An aspartate sits in a loop just before a β-strand of an HSP20-like chaperone from leotiomyceta, offering its negative charge to a nanobody modelled across the neighbouring strands.

Target chaperone: MNQFWNQFNESQDTTKAAETEDHNPDADIFDTENAFVVHVSLPGAKKEDVGVNWDAEKSELSIAGVIYRPGEEEFLKTLAMNERKVGPFERKIRLGTRATPAHIDADSITAKLEDGILRVEVPKLDTGYVEIRKVDIE

Starting nanobody: EVQLVESGGGLVQAGGSLRLSCAASGSTFRSILRRWYRQAPGKQRELVASIFTNGSTNYVDSVKGRFTISRDNAENTLYLQMNSLKPEDTAVYYCWDPPRSYNLEPYWGQGTQVTVSS

Backbone model:
Amino acid sequence: MNQFWNQFNESQDTTKAAETEDHNPDADIFDTENAFVVHVSLPGAKKEDVGVNWDAEKSELSIAGVIYRPGEEEFLKTLAMNERKVGPFERKIRLGTRATPAHIDADSITAKLEDGILRVEVPKLDTGYVEIRKVDIE
Amino acid sequence: EVQLVESGGGLVQAGGSLRLSCAASGSTFRSILRRWYRQAPGKQRELVASIFTNGSTNYVDSVKGRFTISRDNAENTLYLQMNSLKPEDTAVYYCWDPPRSYNLEPYWGQGTQVTVSS
């Protein structure tokens, strides 16, 4: 059964585009006034197996980790179909655009993994900091 | 086919430092997640530190601020810098790479002994 699915994937020849990554989890981005909120689908992930980082040069949120199938080795040997995406994953998410790069508070980024969703909150800097600077200059 | 070889262990006095290395050989690959574990005599193997390809790191509370995990992607080598060592850090230290597929075991090194005398 898995051999047929592998053959279909190989015939499409899209592996070049993902040569370093086998799994790219789906994500939603909410662009709110005070923060970007990113939801990443990571069903079965454990928080110790997930790393979140911000790349300021690229304005990218990076989520990397590994998802394991739940169960002991003897149970896992009974696997008959393997449609769920497990194993190593990496997702990079640009926040903002080239014309309007994101200005975020990297030290205040938070993440919570619950119910198979990683929720990353990325606070924006521009809404209050510029006003504070104008006062300080006086 | 992937082989992990630790080095850098030894006997050191409390307060001293050691740097552990783990060289990977065999198939070349990039691991999303690499780890150090340790096992004291008669105890369960415990996670010490993790490093992800995106630069994120995690540590067990007992080593935070004293140990630093790092990696050299070009040399396929994992490091653990251990400072301010305590007798309770005495253990065999293992590097770890994740399994490559759903039914495979993770890769473990053979271990390197760290002994911290008081």

Nothing here is measured: the structures are predictions, and each effect comes from comparing computed interfaces. Numbering is sequential along each chain, and residues belong to the nanobody unless marked as the target's.

That aspartate, target D49, initially pairs with R35 in CDR1, while CDR2 lies on the strands and CDR3 reaches target Y68. Each mutant is made from, and compared with, the incumbent, the best design so far.

## Position 32

What does I32H do in CDR1? It brings a large predicted loss. I32 rests against target A64, G65 and P88, whereas the mutant cannot be placed reliably. A polar ring may suit this nonpolar patch poorly.

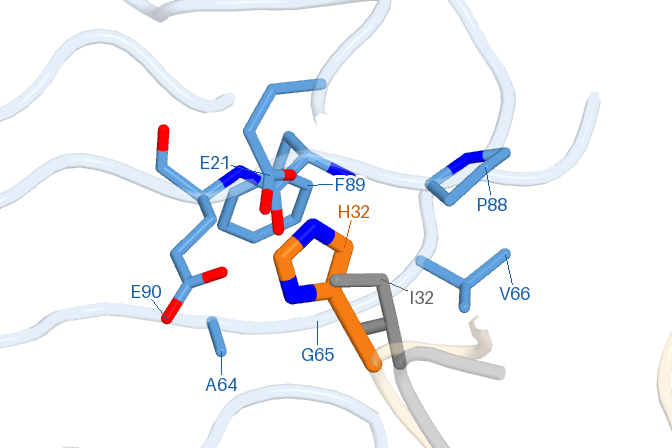
I32H overlaid on the earlier pose near target A64, G65 and P88, with the old side chain gray, the new orange and target residues blue. The close-ups each come from a single predicted structure, whose polar contacts are dashed; the text counts only contacts that most of the models share.

## Positions 56 and 101

How do S56A in CDR2 and S101D in CDR3 fare? The mutant ranks higher and becomes the incumbent. Without its hydroxyl, residue 56 touches target V52 as well as G51, while residue 101 has no lasting partner before or after. Closer nonpolar packing may help, but the pose shifts and neither swap is tested alone.

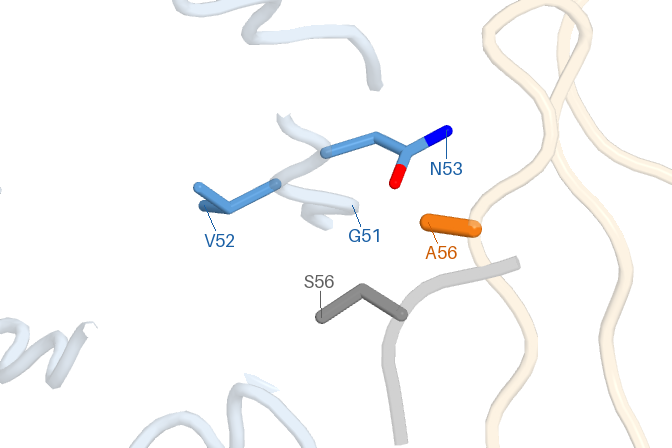
S56A beside target G51, V52 and N53.

## Positions 59 and 105

What follows from Y59Q in CDR2 with E105Q in CDR3? Predicted binding is about level, so the incumbent stays. Q105 replaces a like-charge encounter with target E73 by a hydrogen bond, and residue 59 stops grazing target K134. The apparently friendlier chemistry yields no net benefit.

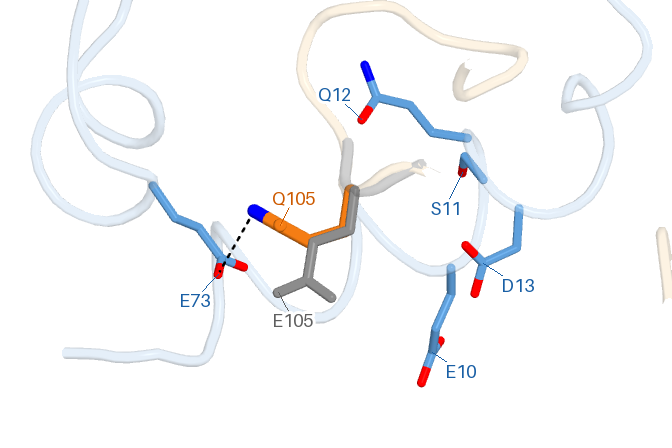
E105Q near target E73.

## Positions 52 and 101

What happens with F52V in CDR2 and D101Y? They are predicted to destabilize the complex severely. F52 covers target D49, V50, G51, A64 and G65, while D101 has no regular contact, and the mutant finds no convincing placement. Losing the broad ring is a plausible cause, though D101Y may contribute.

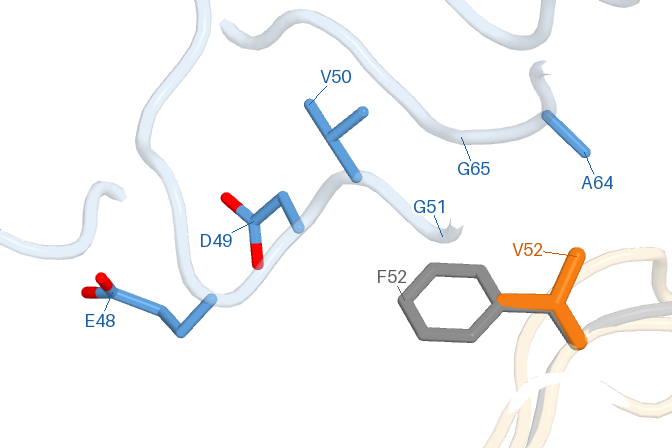
F52V overlaid on the earlier pose, by target V50, G51 and G65.

## Positions 103 and 104

How does CDR3 take N103D and L104E? The result is a predicted loss. In a shifted pose, residue 103 brushes target E73 instead of R69 and L76, and residue 104 remains unengaged. Added negative charge near a glutamate may be unfavorable.

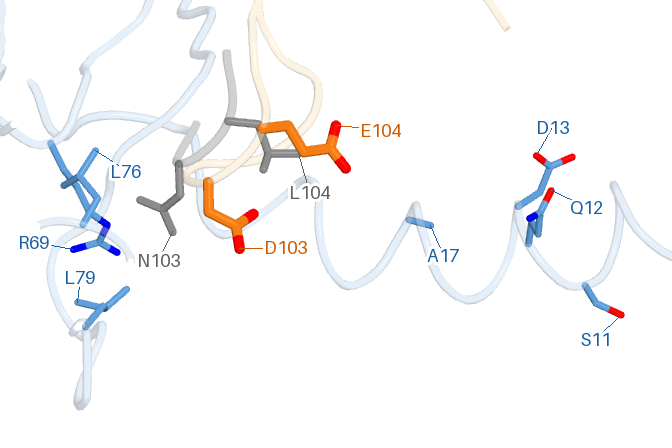
N103D and L104E with target R69, L76 and L79.

## Position 102

What comes of Y102K in CDR3? It ranks lower and is set aside. The tyrosine lies against target G87, but the pose moves and lysine finds no consistent partner, so the ring's contact seems to go unreplaced.

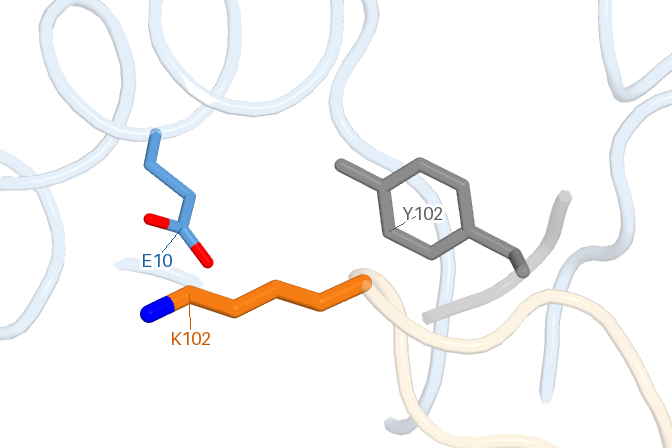
Y102K near target E10, with the old binder overlaid on the new pose.

## Position 98

Which way does P98H in CDR3 move things? It is predicted to boost binding and joins the incumbent. Proline only skims target Y68, whereas histidine settles against it as the pose adjusts. Contact between two aromatic rings could explain the gain, as could a less constrained backbone.

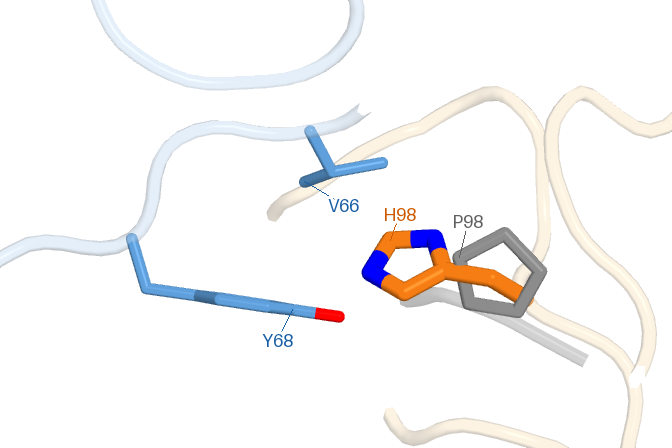
P98H beside target V66 and Y68.

## Position 35

What does reversing a CDR1 charge with R35E do? It is predicted to diminish binding sharply. Arginine forms a salt bridge with target D49 and a hydrogen bond to the backbone of target E48. Glutamate keeps neither, and this acidic loop probably repels it.

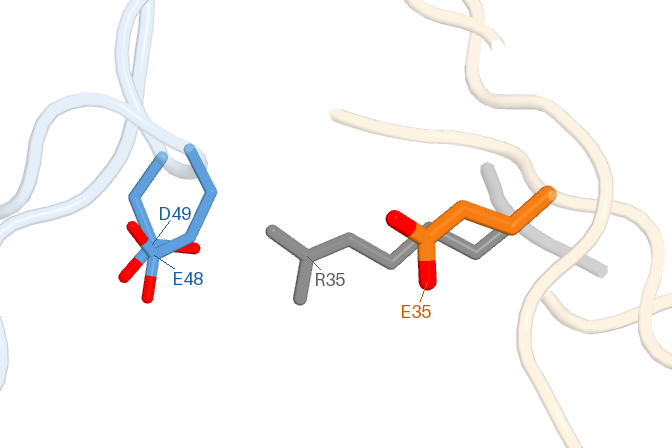
R35E with target E48 and D49.

## Position 54

How does the longer amide of N54Q fare in CDR2? It gives a predicted loss. Both residues hydrogen-bond with target G51, N53 and S62, but glutamine gives up the bond to the serine's side chain and the contact with target A64. The extra methylene may spoil a close fit.

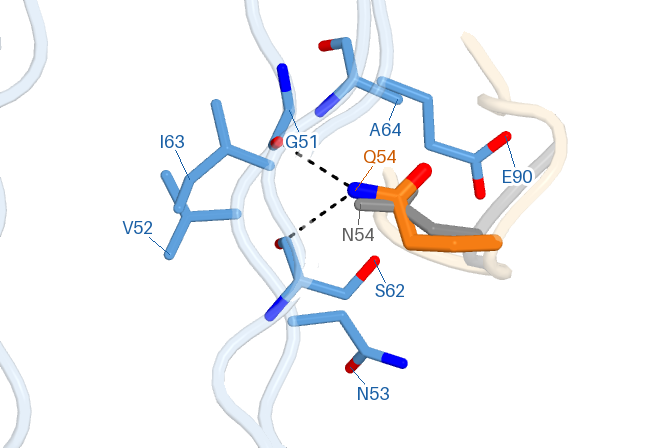
N54Q among target G51, N53, S62 and A64.

## Positions 52 and 55

Where do F52L and G55Y in CDR2 leave the design? It ranks far lower. Leucine reaches target V50, A64 and G65 but loses D49 and G51, and R35 loses its bond to target E48. Residue 55 still just brushes target N53. A missing flat ring may be responsible, or the loss of glycine's flexibility.

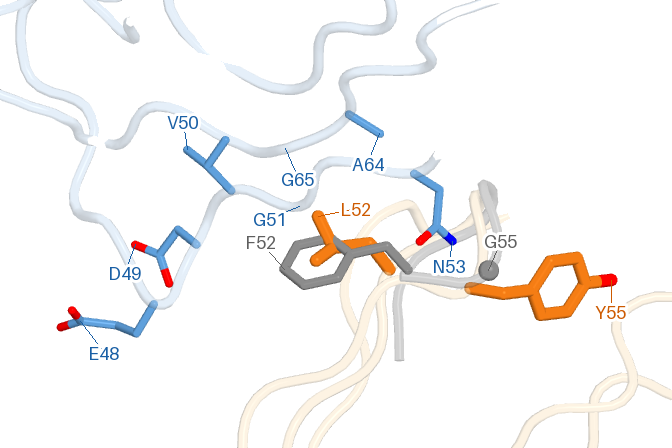
F52L and G55Y near target V50, N53 and G65.

## Positions 50 and 52

What about S50Y with F52K, both in CDR2? The predicted loss is large. S50 lightly touches target E48 and F52 lies across the strands, but the mutant has no trustworthy pose. Charge in place of the ring, or crowding from tyrosine, could be the cause.

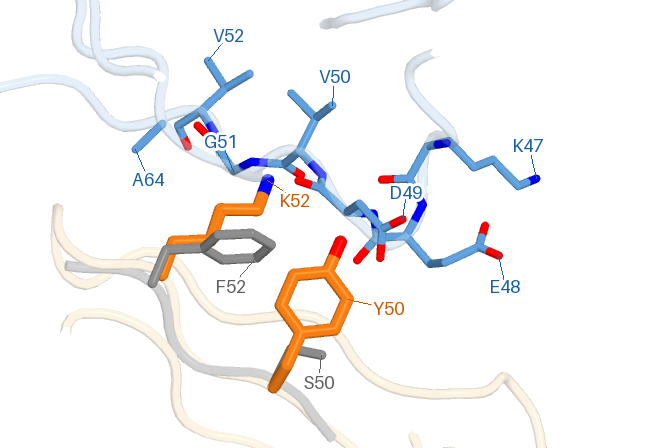
F52K and S50Y overlaid on the earlier pose, by target E48, D49 and V50.

## Positions 32 and 54

How do I32M and N54L play out? Together they are predicted to destabilize the complex greatly. The nanobody sits differently, with M32 on target P88 and F89, and L54 over by target E90 and K92. Leucine cannot make asparagine's side-chain hydrogen bonds, which may release CDR2 from its place, though the swaps cannot be separated.

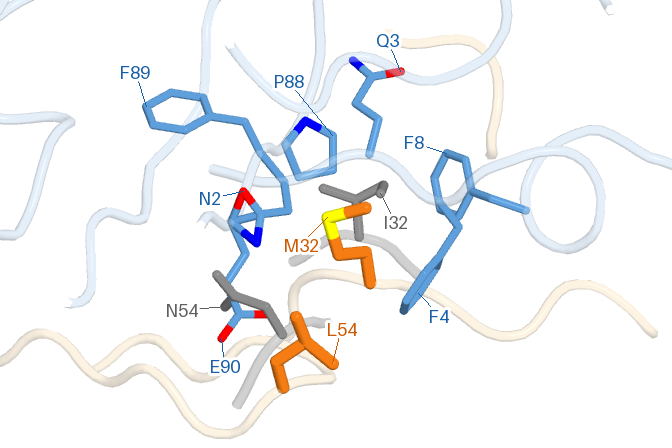
N54L and I32M near target P88, F89 and E90, with the old binder overlaid on the new pose.

## Position 29

What is the effect of F29S in CDR1? The ranking hardly moves, and the incumbent remains. Neither the ring nor the small hydroxyl side chain engages the target steadily, which probably explains the indifference.

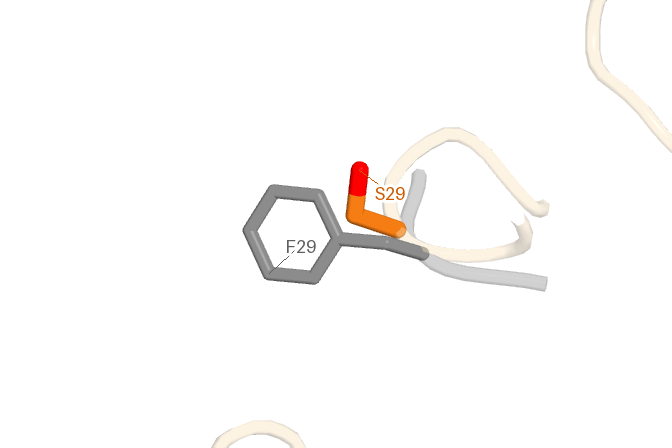
F29S, with no target residue close enough to draw.

## Position 58

What does trimming CDR2 with N58A do? Predicted binding is essentially unchanged, and the swap is not kept. A hydrogen bond to the backbone of target V50 disappears, suggesting that it is worth little more than bonding to water.

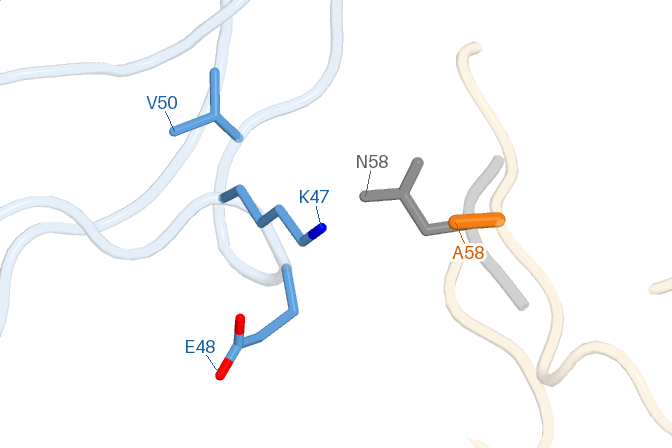
N58A near target K47, E48 and V50.

## Position 102 again

How does Y102K fare now that H98 is present? This time it is a predicted gain, and the mutant takes over as incumbent. Tyrosine touches target Y68, V86 and G87, while lysine lies against target P88. Elsewhere L33, F52 and N54 pick up packing with target V66, A64 and N53, respectively. Only P98H distinguishes the two attempts, so it probably repositions CDR3 in a way that suits lysine.

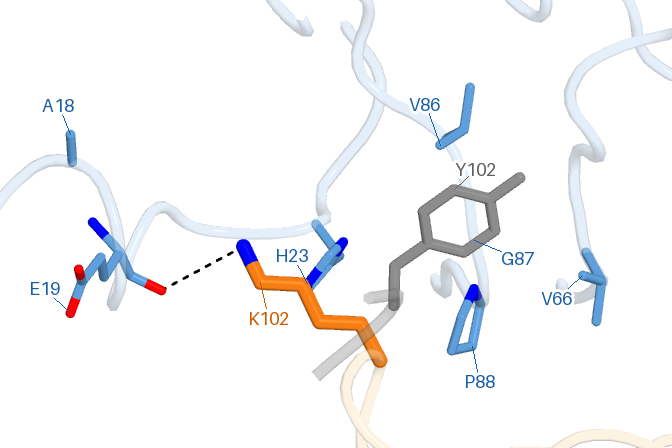
Y102K with target V66, G87 and P88.

## Position 33

What does the larger side chain of L33F bring to CDR1? It is predicted to diminish binding. Phenylalanine keeps leucine's contact with target V66 and adds target D49 and G65, but F52 loses target A64. The two rings may compete for the same surface.

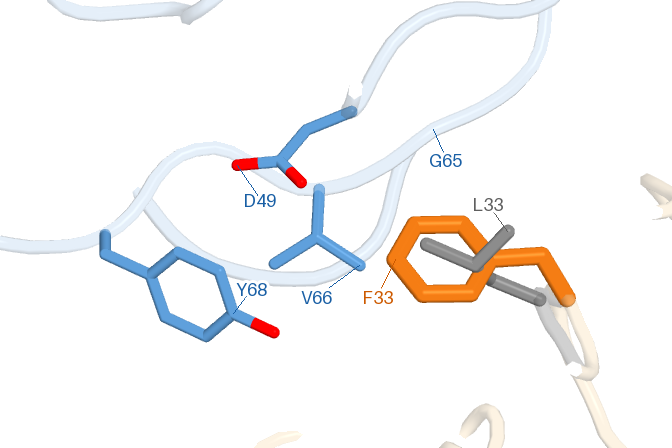
L33F beside target D49, G65 and V66.

## Position 35 again

Where does R35Y land? It ranks much lower. Tyrosine hydrogen-bonds to target D49 in a shifted pose, but the salt bridge and the bond to the target E48 backbone are gone. Taken with R35E, this suggests the loop favors arginine's positive charge and reach.

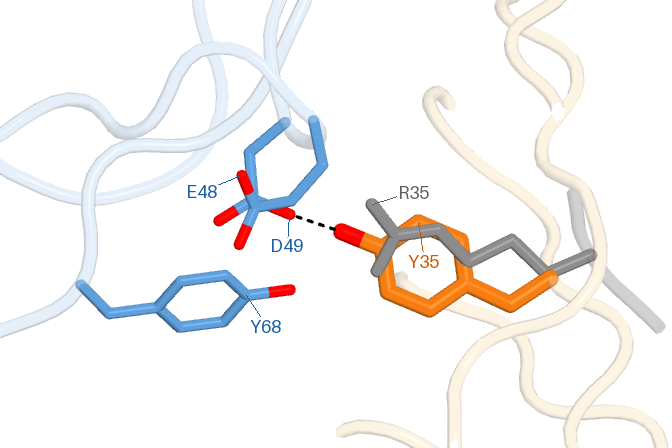
R35Y near target E48, D49 and Y68.

## Positions 56 and 100

What results from A56W in CDR2 and R100L in CDR3? The pair is predicted to destabilize the complex. Tryptophan, for all its bulk, contacts only target G51, as alanine does. Leucine trades a salt bridge with target E90 for a glancing touch on target P88, and N54 loses a bond to target S62 as the pose moves. Either lost charge or added bulk could be to blame.

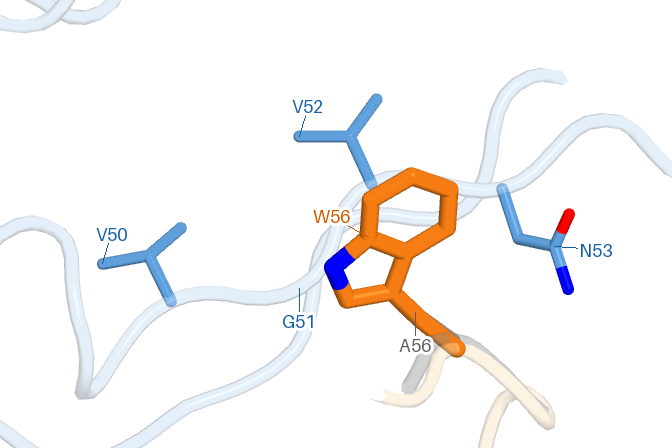
A56W beside target G51, V52 and N53.

## What the predictions favor

The best design carries S56A, P98H, S101D and Y102K, and ranks far higher than the start, with a confidently predicted interface.

Final nanobody: EVQLVESGGGLVQAGGSLRLSCAASGSTFRSILRRWYRQAPGKQRELVASIFTNGATNYVDSVKGRFTISRDNAENTLYLQMNSLKPEDTAVYYCWDHPRDKNLEPYWGQGTQVTVSS

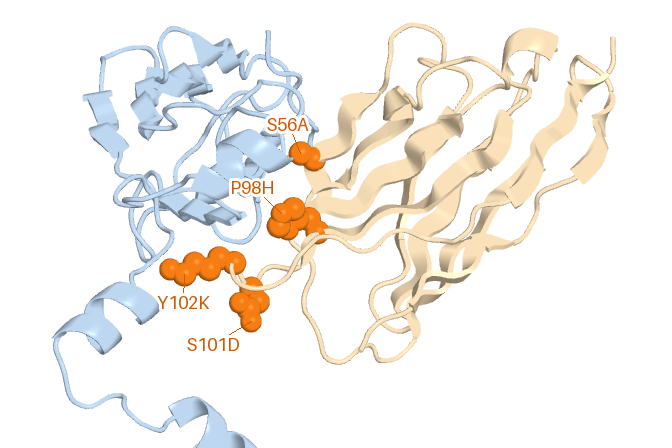
The final complex, with the target pale blue, the binder pale orange and side chains that differ from the start as orange spheres.

The predictions favor an arginine at 35 for target E48 and D49, a flat aromatic ring at 52 over target G51 and G65, and a short amide at 54 bonding to the target's strands. The case for F52 rests on paired swaps, all of them heavy predicted losses.

Around this core, they favor aliphatic I32 and L33 on target P88 and V66, H98 against target Y68, and K102 on target P88 provided H98 is present. A small residue at 56 and an arginine at 100 facing target E90 also look useful, though neither is tested alone. Positions 29 and 58 tolerate smaller side chains.

They argue against removing the positive charge at 35, lengthening the amide at 54, putting rings at 32 or 33, and making both 103 and 104 acidic.